Engineer: The target is a chromosome segregation ATPase from Gammaproteobacteria: MKESLKQHLEQLHDTLSKGEPLDSESKDLLKQLDADIQKVLSGEEDEGLSYRLEQQAVDFEGQHPQLSAILRDIMDALSKMGI

The starting nanobody, numbered sequentially rather than by an antibody scheme, is: QVQLQESGGGLVQAGGSLRLSCTTSGFLEAMDVISWFRQAPGEEREFVGEISLLWDKTRYADSVKGRFTISRDNAKNTFYLQMNSLKTEDTAVYYCARGDLLGSVGRPEDYDPWGQGTQVTVSS

A model of the two together, with the target as the first chain:
Amino acid sequence: MKESLKQHLEQLHDTLSKGEPLDSESKDLLKQLDADIQKVLSGEEDEGLSYRLEQQAVDFEGQHPQLSAILRDIMDALSKMGI
Amino acid sequence: QVQLQESGGGLVQAGGSLRLSCTTSGFLEAMDVISWFRQAPGEEREFVGEISLLWDKTRYADSVKGRFTISRDNAKNTFYLQMNSLKTEDTAVYYCARGDLLGSVGRPEDYDPWGQGTQVTVSS
């Protein structure tokens, strides 16, 4: 379970590191998402996380389809962890 | 509040080795990264390498790949930058900085906090 999430988060980080800089709004959303995932990994509840991930996947779909796909993989991994 | 302090800088001959330390205080979280940057006089801060805390995965700038290694000692709250086969071009102030896995991807403006830096001078 955590291995799949780890793989997708690594893939996301690698993709962000290789791509062109995102605009500041997109960067702020990713920083918020980072904090949300961190809370869940520490055992806190966050019932809105899946919804926020879906919104960001949709937002990235047009210009950042690879990021969108990875976010959907993260959603799936979190769902399998019962989140 | 996280604080970072570098140490271990100094004067070394080209071809030599040096190990820098980044001692941390405060809580680091699972999604944090610890990154090393360097800044030569008149230059912008340049990404050197990083270690992710979630998996201890490392990555490096092409200019140092194969020569520099990042490692972690959790018992001492310390991260190391082992620098081998040093060149005069490696002369710089070296910094460690904390970032977020998803928000900090090697661009200095995305990191907070920073250490004060430690000078490395490689003589020919």
């Amino acid at each position: 379970m955590k291995e799949s999430l780890k793989q997708h988060l690594e893939q996301l980080h690698d993709t962000l590191s290789k791509g062109e800089p995102l605009d500041s709004e997109s960067k702020d959303l990713l920083k918020q998402l980072d904090a949300d995932i961190q809370k869940v990994l520490s055992g806190e509840e966050d019932e809105g996380l899946s919804y926020r991930l879906e919104q960001q996947a949709v937002d990235f779909e047009g210009q950042h389809p690879q990021l969108s796909a990875i976010l959907r993989d993260i959603m799936d991994a979190l769902s399998k962890m019962g989140i | 509040q996280v604080q970072l302090q570098e140490s271990g800088g100094g004067l070394v001959q080209a071809g030599g080795s040096l190990r820098l330390s980044c001692t941390t205080s405060g809580f680091l979280e699972a999604m944090d990264v610890i990154s090393w940057f360097r800044q030569a006089p008149g230059e912008e801060r340049e990404f050197v390498g990083e270690i992710s805390l979630l998996w201890d995965k490392t990555r490096y700038a092409d200019s140092v790949k194969g020569r520099f290694t990042i490692s972690r000692d959790n018992a001492k709250n310390t991260f190391y930058l082992q620098m081998n086969s040093l060149k005069t071009e490696d002369t710089a102030v070296y910094y460690c900085a904390r970032g977020d896995l998803l928000g900090s991807v090697g661009r200095p403006e995305d990191y907070d906090p920073w250490g004060q830096g430690t000078q490395v001078t490689v003589s020919s």

Analyst: All structures and effects here come from comparing computed models of the complex, not from measurements.

Engineer: What does p.Met31Leu in the binder's CDR1 do?

Analyst: It is predicted to be deleterious. Met31 rests against the target's Leu9, Asp34, Ile37, Gln38 and Leu41, and its backbone hydrogen-bonds to Gln38. With leucine, the binder cannot be placed reliably. A flexible, unbranched chain may fit among these helical residues more easily than a forked one.

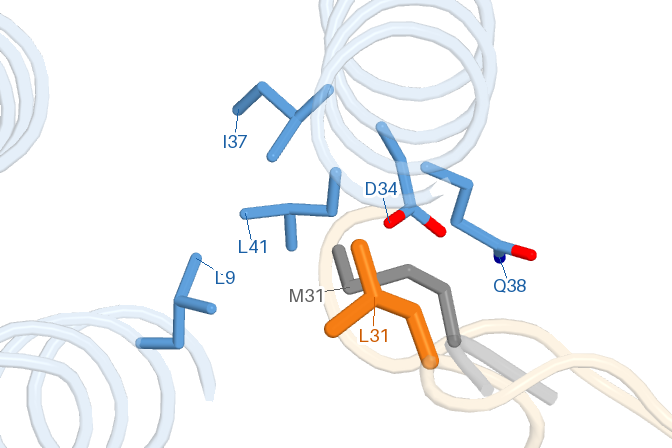
Binder p.Met31Leu, with the old side chain gray, the new one orange, and target Leu9, Asp34, Ile37, Gln38 and Leu41 blue. Dashes in these pictures mark polar contacts in a single prediction; a bond that most other predictions lack is treated as absent in the text.

Engineer: How about p.Arg59Ile in CDR2?

Analyst: The prediction is strongly deleterious. Arg59 forms a hydrogen bond with the target's Ser17, which an isoleucine side chain cannot do. Losing that long polar reach is a plausible cause, though the variant's position on the target is uncertain.

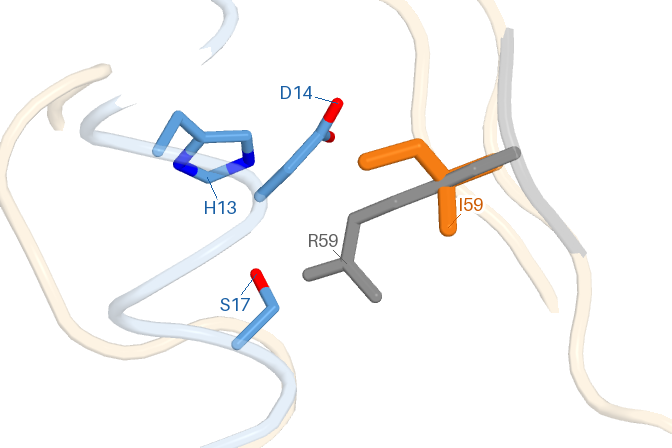
Binder p.Arg59Ile, overlaid on the parent pose, with target His13, Asp14 and Ser17.

Engineer: And p.Val105Thr in CDR3?

Analyst: This step is predicted to be strongly deleterious. Val105 lies against the target's Leu16 and Ser17, whereas the variant has no dependable pose. Threonine has nearly the same shape but trades a methyl for a hydroxyl, which suggests that this spot needs a nonpolar surface.

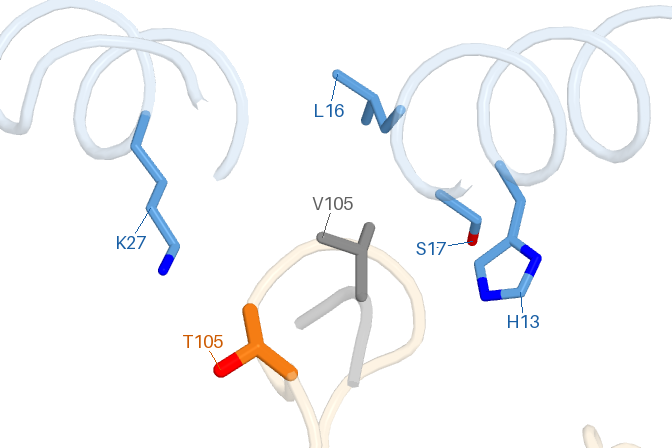
Binder p.Val105Thr beside target His13, Leu16, Ser17 and Lys27.

Engineer: What happens with p.Arg107Ile, further along that loop?

Analyst: A large deleterious effect is predicted. Arg107 leans on Pro21 in a loop of the target, and the isoleucine variant's contacts cannot be trusted. The shorter chain may fail to reach the proline, but that contact hardly explains so large a loss.

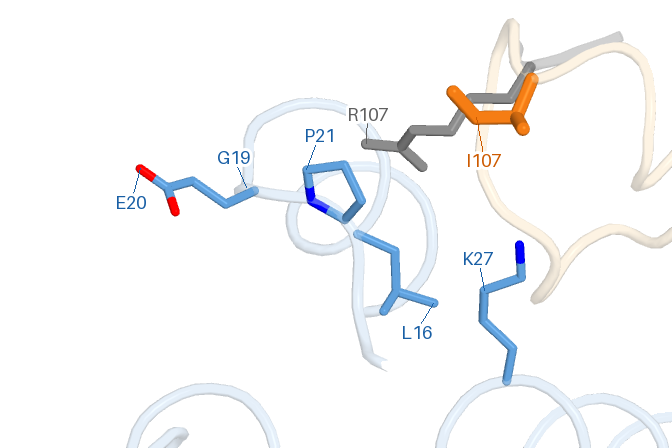
Binder p.Arg107Ile, overlaid on the parent pose, with target Leu16, Glu20, Pro21 and Lys27.

Engineer: How does p.Met31Gly fare?

Analyst: It is predicted to be deleterious, with no clear placement of the binder. Glycine removes the whole side chain that meets the target's Leu9, Ile37 and Leu41. Together with the leucine result, this suggests that the patch needs both filling and the proper shape.

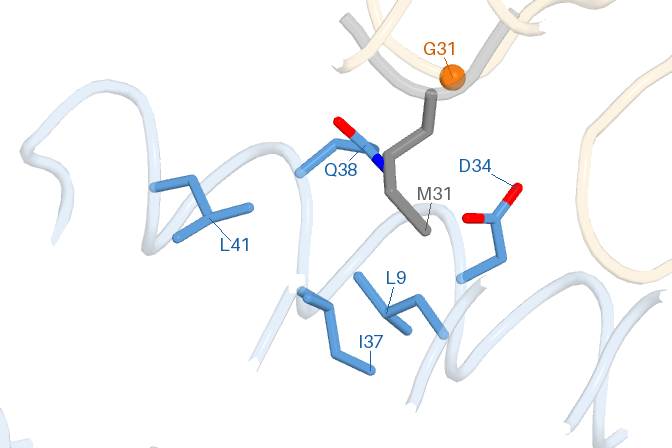
Binder p.Met31Gly facing target Leu9, Asp34, Ile37, Gln38 and Leu41.

Engineer: What about p.Glu50His in CDR2?

Analyst: That mutation is also predicted to be deleterious. Glu50 hydrogen-bonds to the target's His13. Histidine can form hydrogen bonds too, but its ring has a different geometry and lacks the negative charge, so it may be a poorer partner. The variant's model is too uncertain to confirm this.

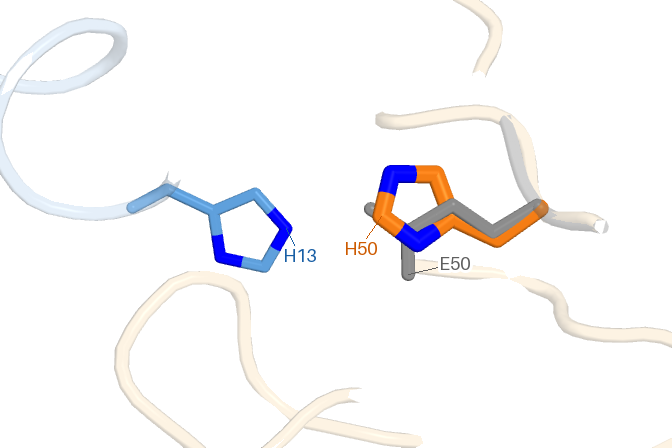
Binder p.Glu50His, overlaid on the parent pose, with target His13.

Engineer: What is the effect of p.Lys57Val, in the same loop?

Analyst: Deleterious, by the prediction. Lys57 runs alongside the target's Glu10 and forms a salt bridge with Asp14. No convincing arrangement emerges for valine, which is short and uncharged and presumably suits this acidic stretch of helix less well.

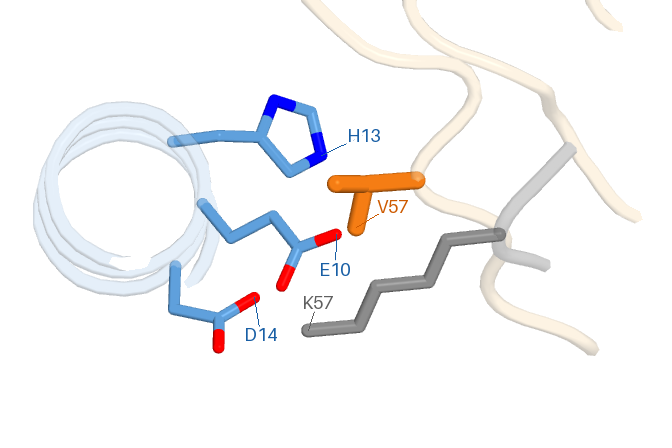
Binder p.Lys57Val near target Glu10, His13 and Asp14.

Engineer: And p.Val105Asn?

Analyst: It is predicted to be strongly deleterious, so the starting design is still the parent sequence. Asparagine puts a polar amide where valine meets the target's Leu16 and Ser17, and the pose becomes unreliable. As with threonine, polarity beside that leucine seems costly.

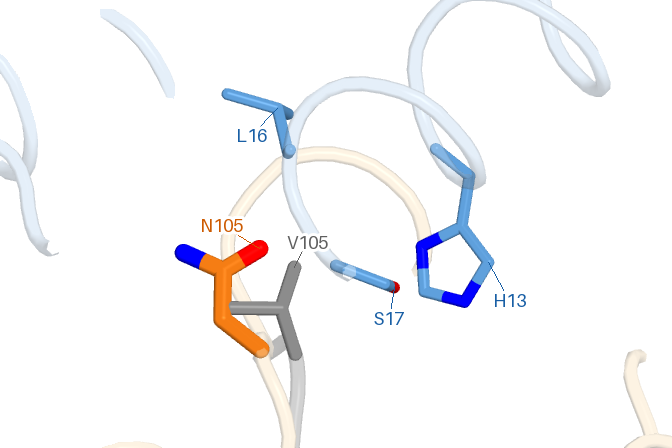
Binder p.Val105Asn, overlaid on the parent pose, with target His13, Leu16 and Ser17.

Engineer: What does p.Ser52Leu in CDR2 do?

Analyst: It is predicted to be strongly beneficial, and this variant becomes the parent sequence. Ser52 has no consistent contact with the target, while Leu52 reaches its His13. Elsewhere, binder Leu102 picks up target Leu30, and binder Lys57 loses its salt bridge to target Asp14. Covering the histidine ring with a larger nonpolar side chain probably outweighs that loss.

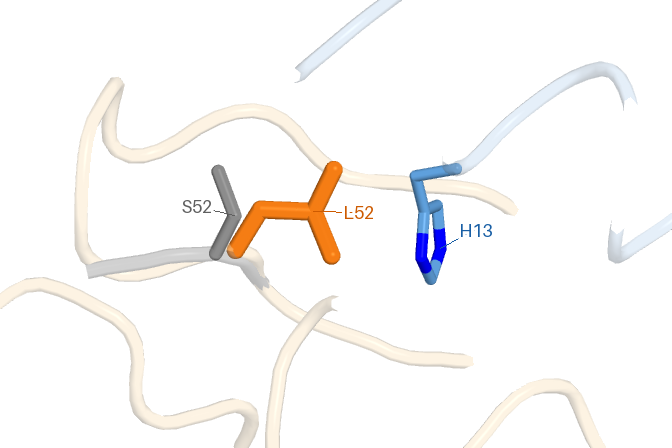
Binder p.Ser52Leu next to target His13.

Engineer: On that parent sequence, how does p.Leu102Val in CDR3 fare?

Analyst: The predicted effect is strongly deleterious. Leu102 nestles against the target's Leu12, Leu30, Leu33 and Asp34, with a backbone hydrogen bond to Asp34. Valine touches only Leu30 and Asp34 and loses the bond. Backbone bonds from binder Ala30 to target Gln38 and from binder Leu101 to target Asp34 also disappear. Despite some added packing by binder Glu50 and Leu101, valine appears too short to seat the loop among the target's leucines.

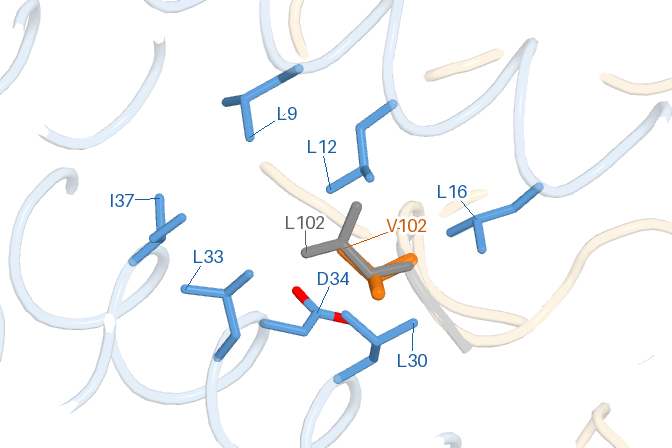
Binder p.Leu102Val among target Leu12, Leu30, Leu33 and Asp34.

Engineer: And p.Leu102Ile?

Analyst: That is predicted to be deleterious, though less so than valine. Isoleucine keeps leucine's contacts and adds the target's Leu9. Gains elsewhere include a salt bridge from binder Glu109 to target Lys27, but binder Ala30 again loses its bond to target Gln38. The contacts do not readily explain the decline. Branching next to the backbone, which both replacements share, may fit poorly here.

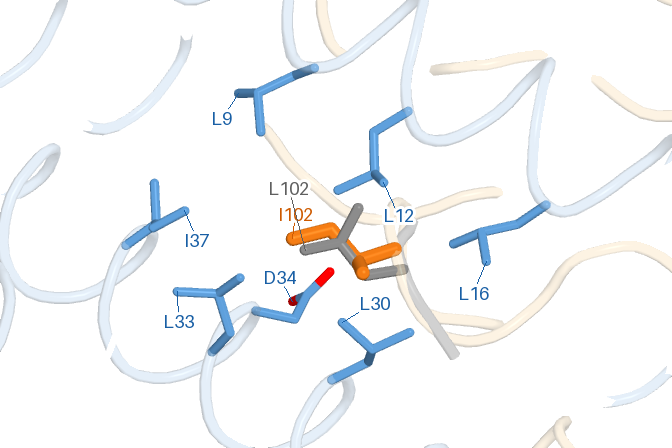
Binder p.Leu102Ile among target Leu9, Leu12, Leu30, Leu33 and Asp34.

Engineer: What about p.Ser104Lys, also in CDR3?

Analyst: This step is predicted to be strongly deleterious. Ser104 only grazes the target's His13, so there is little direct contact to lose, yet the lysine variant has no trustworthy pose. A long, charged side chain might crowd the interface or disturb the loop.

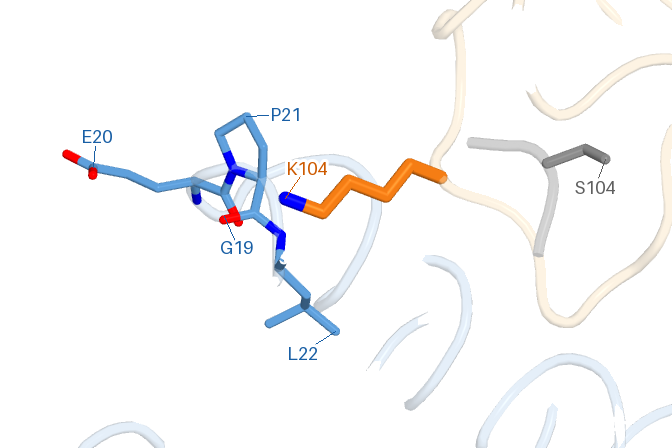
Binder p.Ser104Lys, overlaid on the parent pose, with target Gly19, Glu20, Pro21 and Leu22.

Engineer: How does p.Leu52Asn compare with the parent sequence?

Analyst: It comes out as deleterious in the prediction, so leucine stays. Asparagine gives up the packing against target His13 and hydrogen-bonds to target Glu10 instead, while binder Glu50 gains packing against the histidine. With both serine and asparagine trailing leucine, nonpolar contact with His13 looks more valuable here than a polar group.

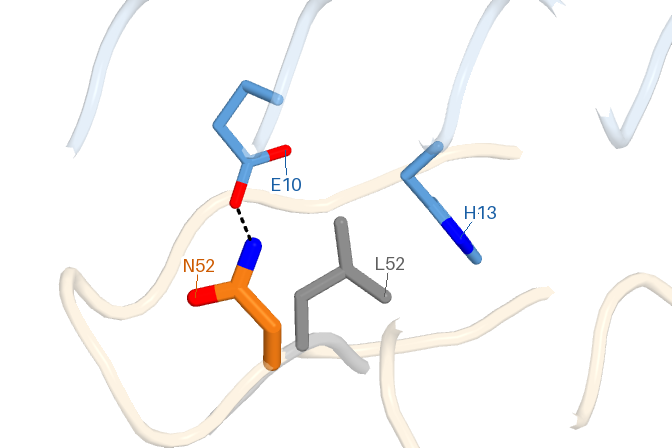
Binder p.Leu52Asn with target Glu10 and His13.

Engineer: What happens with p.Trp55Ser + p.Val105Ile, in CDR2 and CDR3?

Analyst: The pair is predicted to be beneficial, and both enter the parent sequence. Trp55 spreads over the target's Lys6, Leu9 and Glu10, whereas Ser55 hydrogen-bonds to Glu10. Ile105 meets target Leu16 and Ser17 just as valine does. Binder Leu54 and Leu101 now reach target Leu9, and binder Lys57 loses its packing and salt bridge with Glu10. This step alone cannot assign the gain to either mutation.

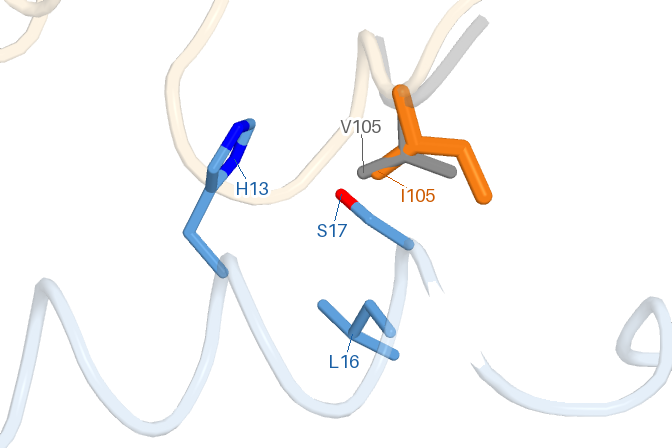
Binder p.Val105Ile beside target His13, Leu16 and Ser17.

Engineer: What does p.Ile105Val do on its own?

Analyst: It is predicted to be neutral, and Ile105 is retained. Both side chains touch the target's Leu16 and Ser17, and with valine, binder Leu102 also reaches target Leu9. This points to p.Trp55Ser as the main source of the preceding gain, perhaps because removing the bulky ring lets nearby binder leucines settle against the helix.

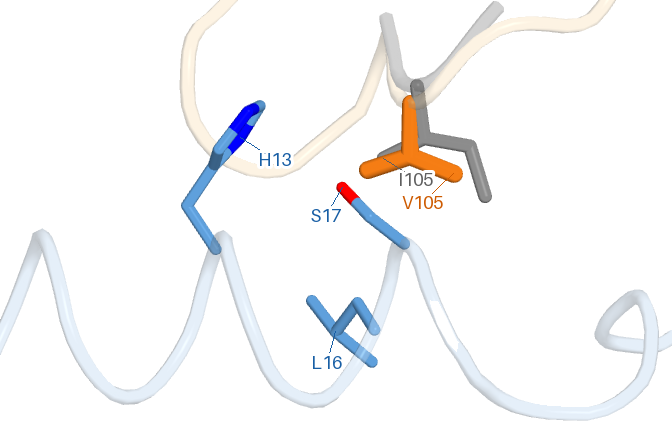
Binder p.Ile105Val beside target His13, Leu16 and Ser17.

Engineer: And p.Arg59Leu + p.Leu102Tyr?

Analyst: Together they are predicted to be strongly deleterious. In the parent sequence, Arg59 touches and hydrogen-bonds to target Ser17, and Leu102 sits against target Leu12, Leu30 and Asp34. The variant's placement is unresolved. Losing the polar bond could be responsible, as could forcing a large aromatic ring into leucine's space, but the two effects cannot be separated.

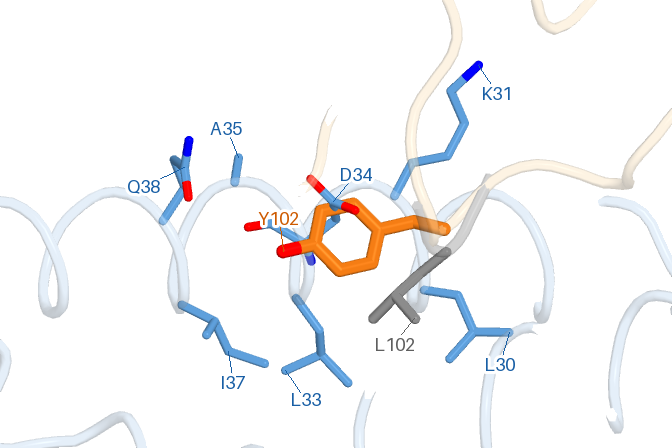
Binder p.Leu102Tyr, overlaid on the parent pose, with target Leu30, Leu33, Asp34 and Ile37.

Engineer: How about p.Gly103Val in CDR3?

Analyst: A beneficial effect is predicted, and the mutation joins the parent sequence. Glycine merely brushes the target's Lys31, while valine presses against both Leu30 and Lys31. Its methyl groups likely extend the nonpolar contact over the leucine and the hydrocarbon part of the lysine.

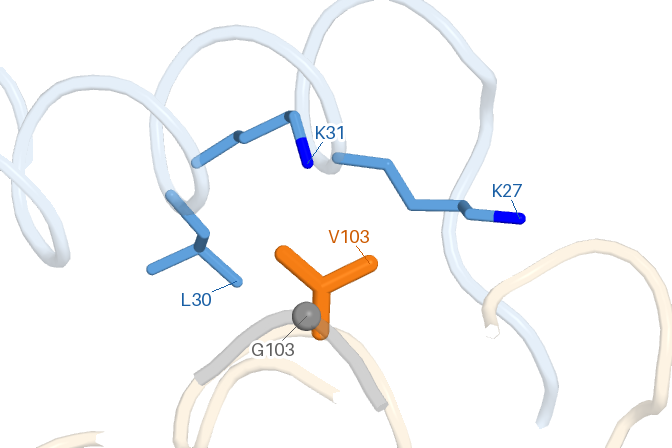
Binder p.Gly103Val near target Lys27, Leu30 and Lys31.

Engineer: What is the effect of p.Leu101Ile, in the same loop?

Analyst: It is predicted to be deleterious. Leu101 contacts the target's Leu9 and His13, and its backbone hydrogen-bonds to His13 and Asp34. Isoleucine keeps all of this except the bond to Asp34, and a regained salt bridge from binder Lys57 to target Asp14 does not make up the difference. Branching near the main chain may shift the backbone out of bonding position.

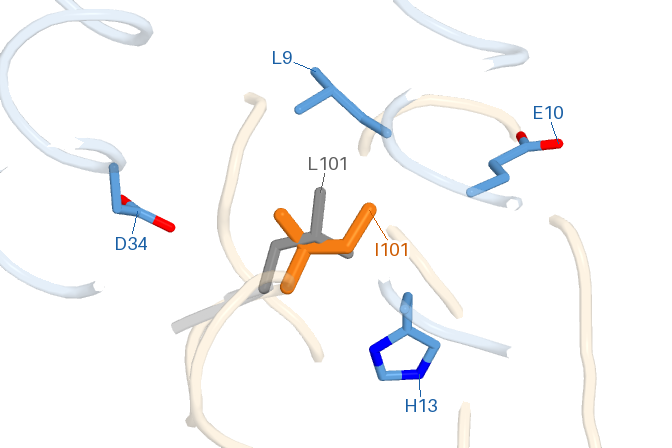
Binder p.Leu101Ile with target Leu9, Glu10, His13 and Asp34.

Engineer: And p.Ala30Gln in CDR1?

Analyst: The prediction is neutral, so alanine stays. Either residue hydrogen-bonds to the target's Gln38 through its backbone, and glutamine adds no contact, which probably explains why the exchange matters so little.

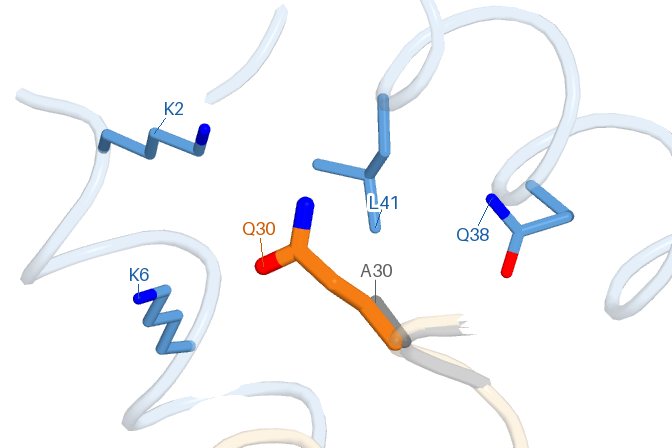
Binder p.Ala30Gln near target Lys2, Lys6, Gln38 and Leu41.

Engineer: Which design ranks highest overall?

Analyst: The one carrying p.Ser52Leu + p.Trp55Ser + p.Gly103Val + p.Val105Ile. It is predicted to be far better than the start, and its interface is modelled with confidence. Its sequence is: QVQLQESGGGLVQAGGSLRLSCTTSGFLEAMDVISWFRQAPGEEREFVGEILLLSDKTRYADSVKGRFTISRDNAKNTFYLQMNSLKTEDTAVYYCARGDLLVSIGRPEDYDPWGQGTQVTVSS

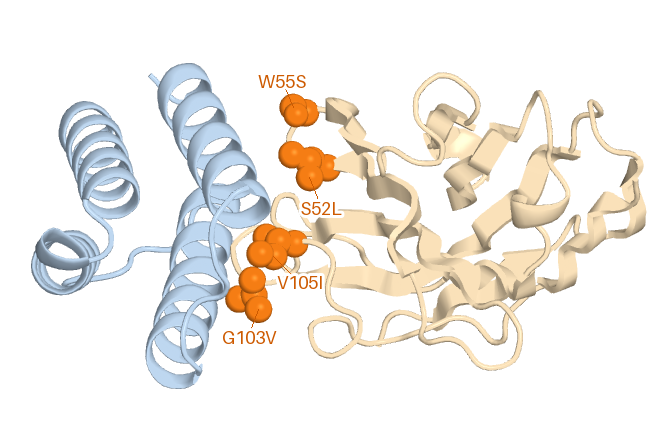
The whole final complex, with the target pale blue, the binder pale orange, and side chains that differ from the start as orange spheres.

Engineer: What does this target want from a binder?

Analyst: The predictions favor closely fitted nonpolar side chains along its helices. In CDR1, that means Met31 against target Leu9, Ile37 and Leu41, and in CDR2, Leu52 against target His13. In CDR3, leucines at 101 and 102 meet the target's own leucines while their backbones bond to its Asp34. Binder Val103 covers target Leu30 and Lys31, and either valine or isoleucine at 105 suits target Leu16.

Around that core, they favor specific polar partners: binder Glu50 for target His13, binder Arg59 for target Ser17, and apparently a small serine at 55 for target Glu10. Binder Asp100 and Asp110 form salt bridges with target Lys31 and Lys27, respectively, although no step tests them.

On the binder, the predictions argue against polar residues at 52 or 105, leucine or glycine at 31, branching next to the backbone at 101 or 102, and lysine at 104. Replacing Lys57, Arg59 or Arg107 with a shorter, branched hydrophobic residue is also disfavored in the starting design, so added hydrophobicity is expected to help only where its shape fits the target.